Client: An isoleucine on a helix sits at the heart of this site. The target is a PRD domain-containing protein from Actinomycetes: MDRLLAERLDIFERTGQAAPDICRFVRDELHALDAGGGAVTEDSAGTLVSHLLMALQRARDGAALSDFPADETVRAELEGHPDAVERARALAARARSVLGTGLPEQEVRFLALHLALLGQREATR

The starting antibody Fv is: VH: EVQLVQSGAEVKKPGESLKISCKGSGYTFANYLVSWVRQMPGKGLEWMGFIYPKFSIINYAPSFQGQVTISADKSISTAYLQWSSLKASDTAMYYCARRDVRGSNSGMDSWGQGTLVTVSS VL: DIQMTQSPSSLSASVGDRVTITCRASQSIGIGLAWYQQKPGKAPKLLIYAADTLQSGVPSRFSGSGSGTDFTLTISSLQPEDFATYYCQQVYVGPYTFGQGTKVEIK

In silico complex, binder last:
């Protein structure tokens, strides 16, 4: 894992923005993405890391996104990326298994958007 | 010497926008949390939120979420607190303060001098 | 949110007195507590962090103690320059709430 990306994760943990078990889960997911041949760096995955940490922490706190002004834009963008939606749902299922925390549909959609961008980088190698 | 220098006092009317600033010097600005703290006249301290400028990581206290915007410009070592539409109840002293993220139990070890915001019709 | 409750809300004391201020958290915060001094018209000043660690440049008459939910700031011999309002703050988990303050007055 890229050094700057690891630092981003460490800040969330040290400031208490995300619980230690959530931070470990996200580290493990990033390692799996990196092992799959993706370029998992601060440039490629920094926003993904922050979003995923906060989404999981919000879901645990019962403060999930319920009002999201750009929801129709996200939905339209995802219609071209069904594989990214499947990857996001699989990640959410693993989160429920490991953390006991489900992600609501809006959070899964935003995760899918980030995974679609990362998948484009994997395809170009 | 570590310093946080805030922009000057503001007198505004309800409905107006405002952006106040906090400039850090004498340290690596991007590596410290910048917190904002409100103190209404004659009242105690209220933590509003922070920014970690290096990664633009922002957190708000629930009562301030959606009421203000915290931001920073690393290139000029400056953090900002911003209102899109001020209310009379926003009349207060506003402090910025830094906090070392490398210590898990650190306090806010350097404070700006404060910016008095007065909102009246 | 973790609520921080200070006692007393105000006190009067003479120069040389031992002053004790307490702060209670609504749930455990470990040692994640800071103490601040604020004089009228001035920004707060960090005195103590990590419950008992004295900030550089703070006189040794200030001390802190406690862990979990109950914390104490002690001024061993009150000086004229110690008239101020004192705040505790939990720095354990956001939002990083302050206590309501304790005003220390001479006489």

Consultant: That isoleucine is I11, cupped by H:Y52, H:F55 and H:I57 of CDR-H2. H: and L: mark the heavy and light chains, target residues have no prefix, and numbering is sequential along each chain. Every structure and effect on binding here is computed rather than measured.

Client: L:V93S in CDR-L3: good idea or bad idea for binding?

Consultant: Bad idea; predicted binding drops sharply. Valine only grazes G16 in the target's loop, yet the serine variant has no reliable placement. So slight a contact doesn't explain the loss. The starting design stays.

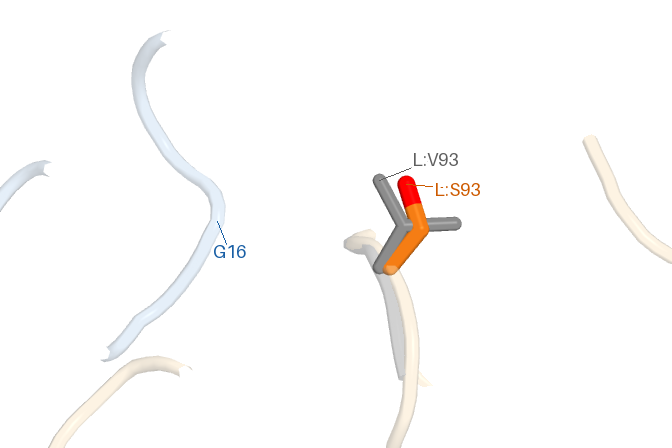
L:V93S near G16, overlaid on the earlier pose, with the old side chain gray, the new one orange and the target blue. Here and below, any dashes link polar atoms that lie close in one sampled model; the description keeps to bonds found in a majority of the models.

Client: Is the H:I58F variant a poorer binder than the running best?

Consultant: No, it is predicted to bind better, and it becomes the running best. Either side chain at this CDR-H2 position merely brushes Q17. Elsewhere, H:Y52 gains a hydrogen bond to E7, H:V101 settles against R14, and the H:R102 backbone hydrogen-bonds to R14. The benefit looks indirect, perhaps from a shift in how the loops sit.

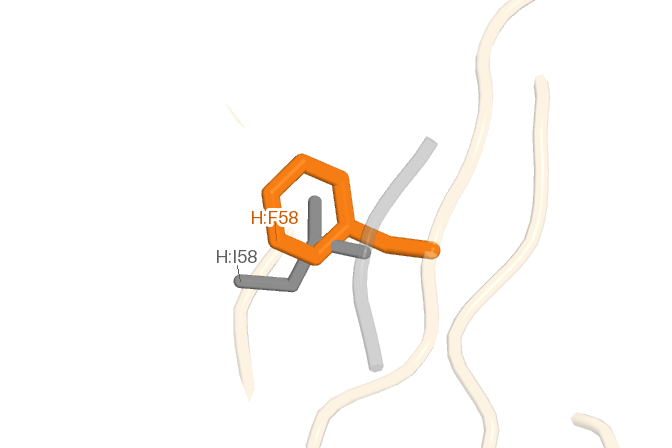
H:I58F, with no target residue close enough to draw.

Client: Rate H:F50N: helps, hurts, or neutral?

Consultant: It hurts badly in the prediction, so it is dropped. This CDR-H2 ring rests against T15 and Q17, and with asparagine no convincing complex emerges. A small polar amide probably cannot replace that broad packing surface.

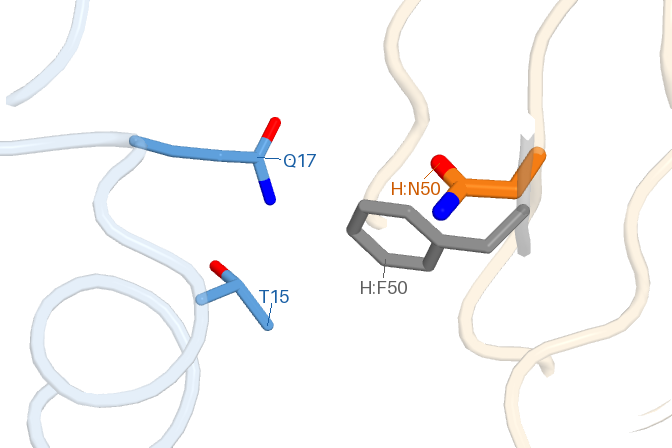
H:F50N with T15 and Q17.

Client: Does the H:R102K variant retain less affinity than the running best?

Consultant: No, its predicted affinity is about the same, and arginine stays. This CDR-H3 residue hydrogen-bonds to R14 through its backbone. Lysine, also long and positive, preserves that bond.

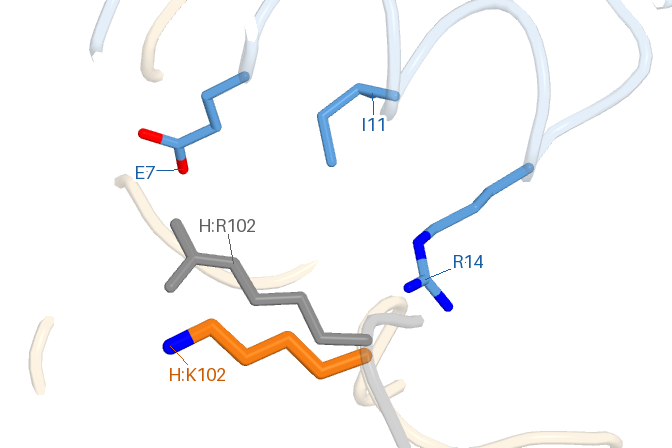
H:R102K with E7, I11 and R14.

Client: Do H:Y52I and H:N59S together strengthen the hold on the target?

Consultant: No, modelled binding gets much weaker, and neither is kept. Tyrosine hydrogen-bonds to E7 and leans on I11, whereas isoleucine only skims I11 and T15. Serine keeps asparagine's hydrogen bond to Q17 but loses its packing. H:F50 also loses its packing with T15, and H:K54 with E7, while H:V101 trades packing against R14 for a backbone hydrogen bond. CDR-H2 seems to loosen, but the blame can't be divided.

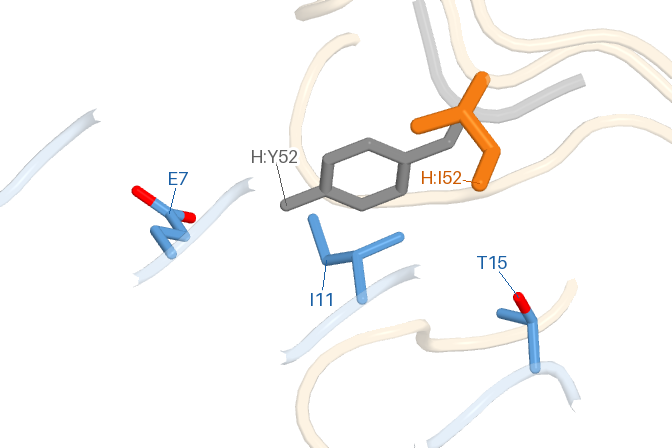
H:Y52I with E7, I11 and T15.

Client: Is H:R102Y a good idea or a bad one?

Consultant: A bad one; expected binding falls steeply, so it is discarded. The variant cannot be placed with confidence. Tyrosine could in principle make the same backbone bond to R14, so I infer that the rigid ring or the lost positive charge is the trouble.

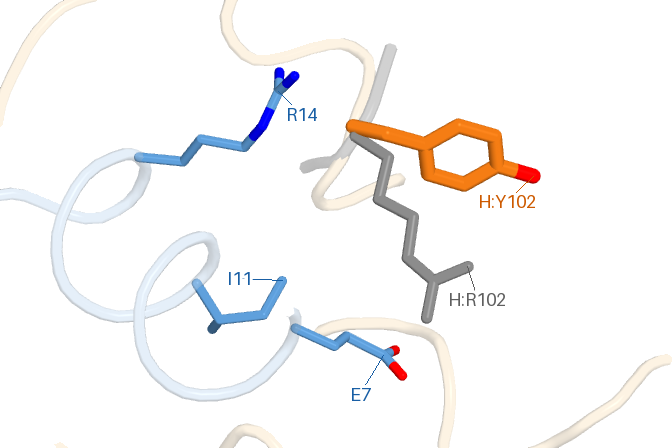
H:R102Y overlaid on the earlier pose, with E7, I11 and R14.

Client: Is the variant combining H:F58N and H:R102Y a poorer binder than the running best?

Consultant: Yes, far poorer by prediction, and neither mutation carries forward. The light touch on Q17 and the backbone bond to R14 give way to an uncertain pose. H:R102Y does that alone, so we learn little about H:F58N.

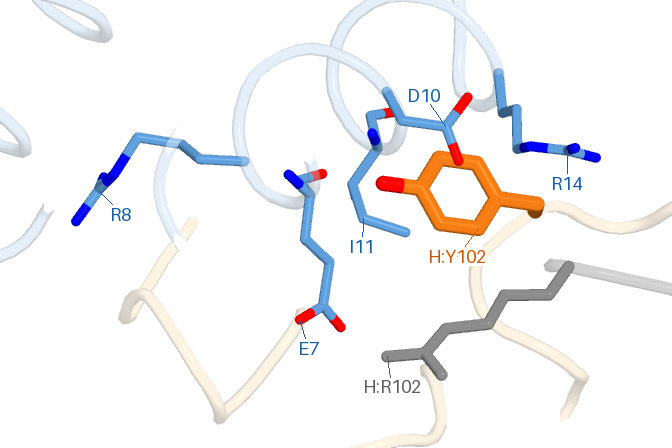
H:R102Y in the double variant, overlaid on the earlier pose, with E7, R8, D10, I11 and R14.

Client: How would you rate H:K54I?

Consultant: It hurts predicted binding severely, so lysine stays. This CDR-H2 side chain lies along E7 and forms a salt bridge with it. Isoleucine is shorter and uncharged, and losing that pairing plausibly explains why no dependable pose is found.

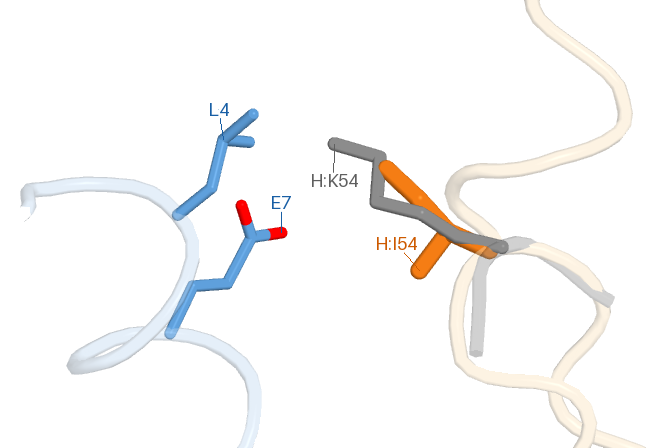
H:K54I overlaid on the earlier pose, with L4 and E7.

Client: Does the variant with H:F55L and H:R102K retain less affinity?

Consultant: No, it is predicted to hold more, and both mutations join the running best. Phenylalanine contacts E7, R8, I11 and E42. Leucine gives up I11, keeps the others, reaches L4 and adds a backbone hydrogen bond to R8. H:I57 now meets R8 and H:V101 meets I11, while H:K102 keeps the backbone bond to R14. Since H:R102K alone is neutral, leucine is the likelier cause, perhaps because its smaller side chain lets the loop nestle against the helix.

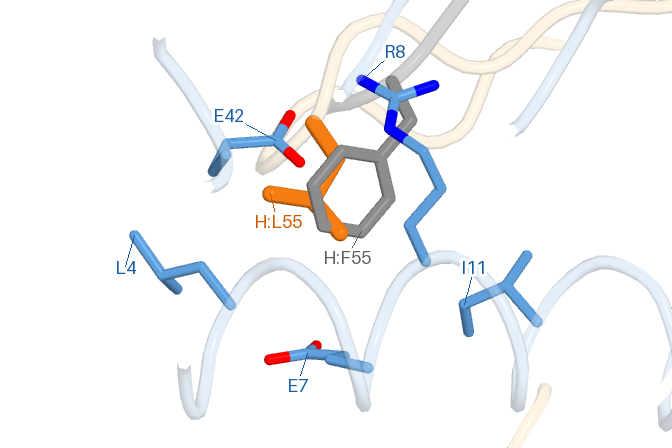
H:F55L with L4, E7, R8, I11 and E42.

Client: Does H:Y52F strengthen the binder's grip?

Consultant: No, computed binding gets weaker, and tyrosine remains. Phenylalanine still covers I11 but lacks the hydroxyl that hydrogen-bonds to E7, which suggests that bond is useful in this design.

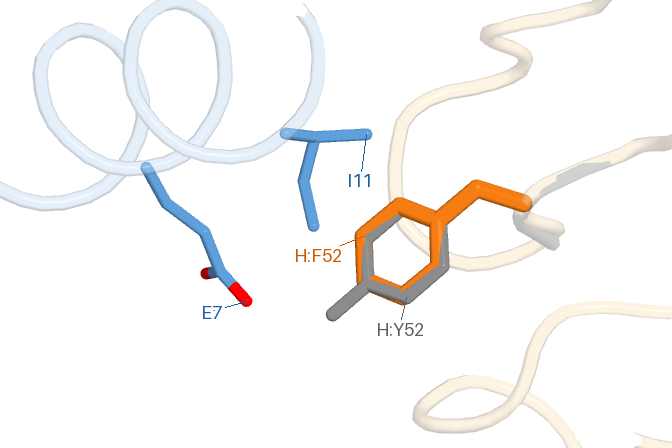
H:Y52F with E7 and I11.

Client: H:I57F: good idea or bad idea?

Consultant: Bad idea; predicted binding plunges, and isoleucine stays. It tucks against R8, I11 and F12 on the target's helix, while the phenylalanine variant has no trustworthy placement. Both side chains are hydrophobic, so the larger, flat ring is probably the wrong shape for that space.

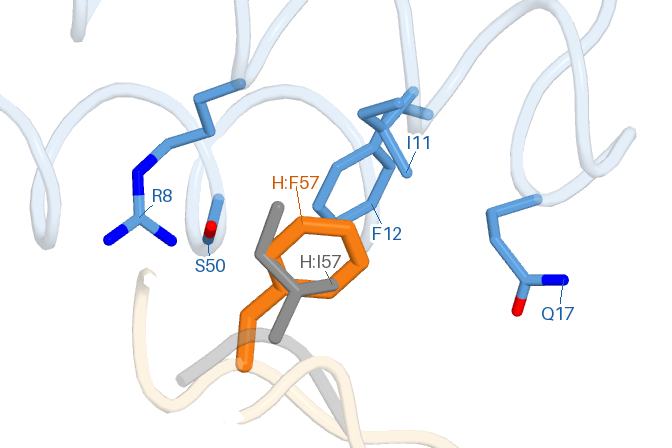
H:I57F with R8, I11, F12, Q17 and S50.

Client: Is the L:P95V variant a poorer binder than the running best?

Consultant: No, it is modelled as a better one and takes over as the running best. Neither proline nor valine touches the target consistently, but their CDR-L3 neighbors gain contacts. The L:G94 backbone hydrogen-bonds to the G16 backbone and to Q17, and L:Y96 also bonds to Q17. Packing is lost between H:F50 and T15, H:L55 and E42, and H:N59 and Q17. Removing proline's constraint may let CDR-L3 line up with the target's loop.

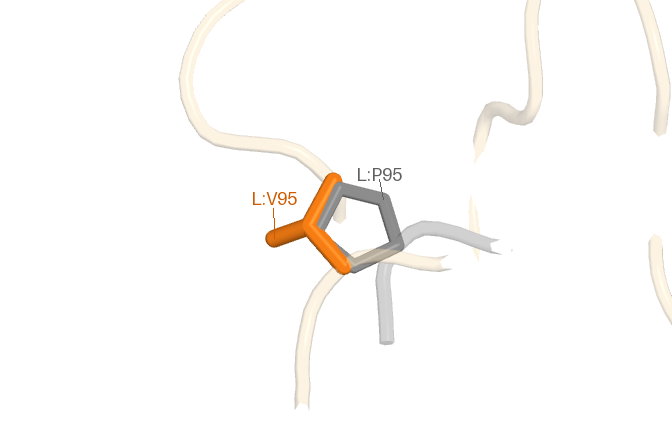
L:P95V, with no target residue near enough to show.

Client: Rate H:Y52F on this running best: helps, hurts, or neutral?

Consultant: Neutral in this prediction, and tyrosine is retained. As before, the ring stays on I11 and the hydrogen bond to E7 disappears, so the local contacts don't explain the different outcome. Perhaps the added CDR-L3 bonds make the hydroxyl easier to spare.

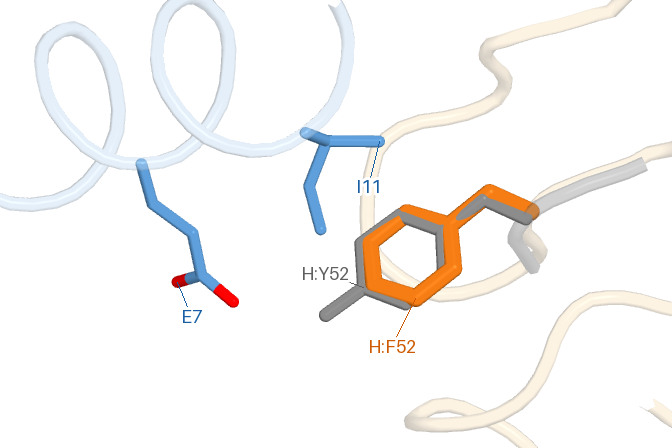
H:Y52F beside E7 and I11.

Client: Does the variant with H:Y52R and L:G94H retain less affinity?

Consultant: Yes, it is expected to retain far less, and both mutations are set aside. Tyrosine engages E7 and I11, and glycine's backbone bonds to G16 and Q17, but the variant's pose is too uncertain to assign contacts. Arginine may cover I11 poorly, or histidine may crowd the target's loop; this pair can't tell us which.

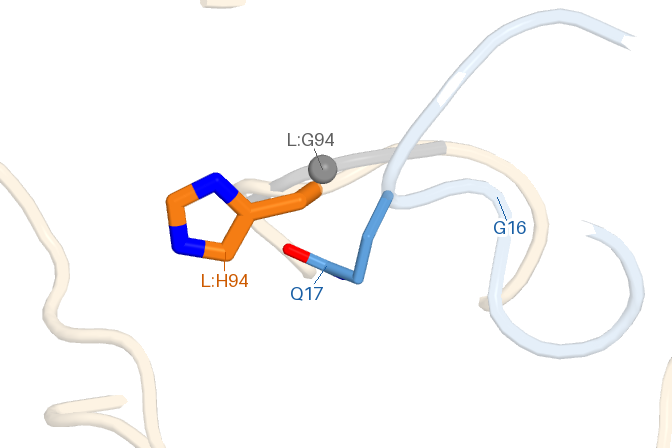
L:G94H overlaid on the earlier pose, with G16 and Q17.

Client: Does H:N59H strengthen how the binder holds on?

Consultant: No, predicted binding stays roughly where it is, so asparagine remains in CDR-H2. Histidine keeps the hydrogen bond to Q17 and also rests its ring there. H:F50 regains its packing against T15, but L:Y96 loses its bond to Q17, so gains and losses may cancel.

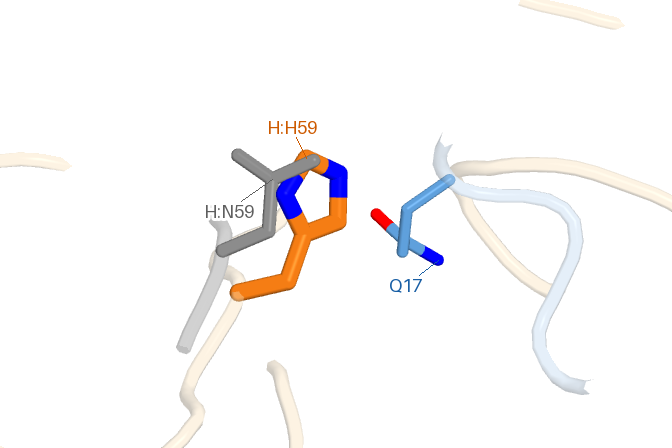
H:N59H with Q17.

Client: H:F50Y with H:N59P: good idea or bad idea?

Consultant: Bad idea; computed binding drops a long way, and neither is kept. Tyrosine lies against Q17 as phenylalanine does and adds a hydrogen bond to T15, while L:V93 now presses on G16. Proline touches Q17 but gives up asparagine's hydrogen bond. That loss, or strain from proline's ring, may outweigh the new contacts, though neither mutation is tested alone.

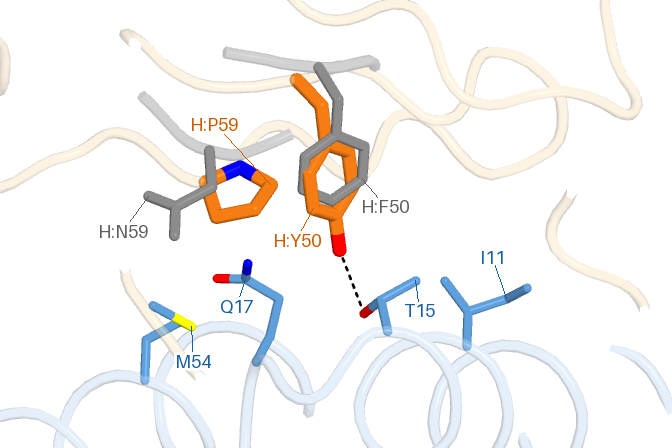
H:F50Y and H:N59P with I11, T15, Q17 and M54.

Client: Which design comes out best overall?

Consultant: The one carrying H:F55L, H:I58F, H:R102K and L:P95V. It is predicted to bind far better than the start, with a confidently modelled interface. Its sequence is: VH: EVQLVQSGAEVKKPGESLKISCKGSGYTFANYLVSWVRQMPGKGLEWMGFIYPKLSIFNYAPSFQGQVTISADKSISTAYLQWSSLKASDTAMYYCARRDVKGSNSGMDSWGQGTLVTVSS VL: DIQMTQSPSSLSASVGDRVTITCRASQSIGIGLAWYQQKPGKAPKLLIYAADTLQSGVPSRFSGSGSGTDFTLTISSLQPEDFATYYCQQVYVGVYTFGQGTKVEIK

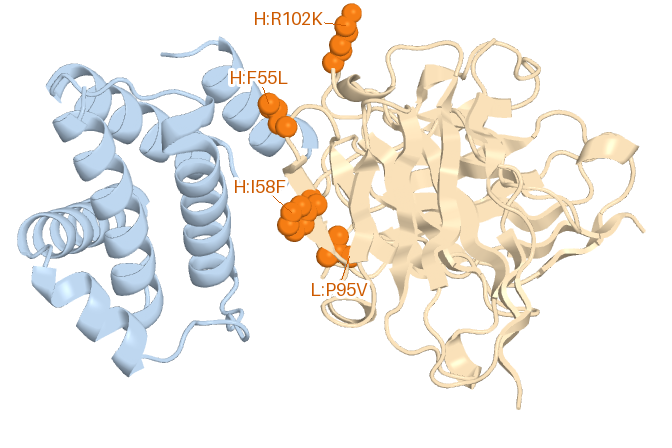
The final complex, with the target pale blue, the binder pale orange and the side chains that differ from the start as orange spheres.

Client: So what does this target want from a binder?

Consultant: Along the helix, the predictions favor a close hydrophobic fit around I11: an aromatic ring at H:52, isoleucine at H:57, and H:V101 alongside. The hydroxyl of H:Y52 matters in one design but not in another. They also favor a positive lysine at H:54 to pair with E7, probably leucine at H:55 against L4, E7 and R8, and a long positive side chain at H:102.

Around T15, G16 and Q17, they favor phenylalanine at H:50, a hydrogen-bonding asparagine or histidine at H:59, and bonds from L:G94 and L:Y96, with H:L33 resting on T15. Phenylalanine at H:58 and valine at L:95 appear to help indirectly, and valine at L:93 is worth keeping despite its slight contact.

The predictions argue against a small polar residue at H:50 or L:93, losing the charge at H:54, and an aromatic ring at H:57 or H:102. Removing the ring at H:52, enlarging L:G94 and putting proline at H:59 are also suspect, though each appears only with a second mutation.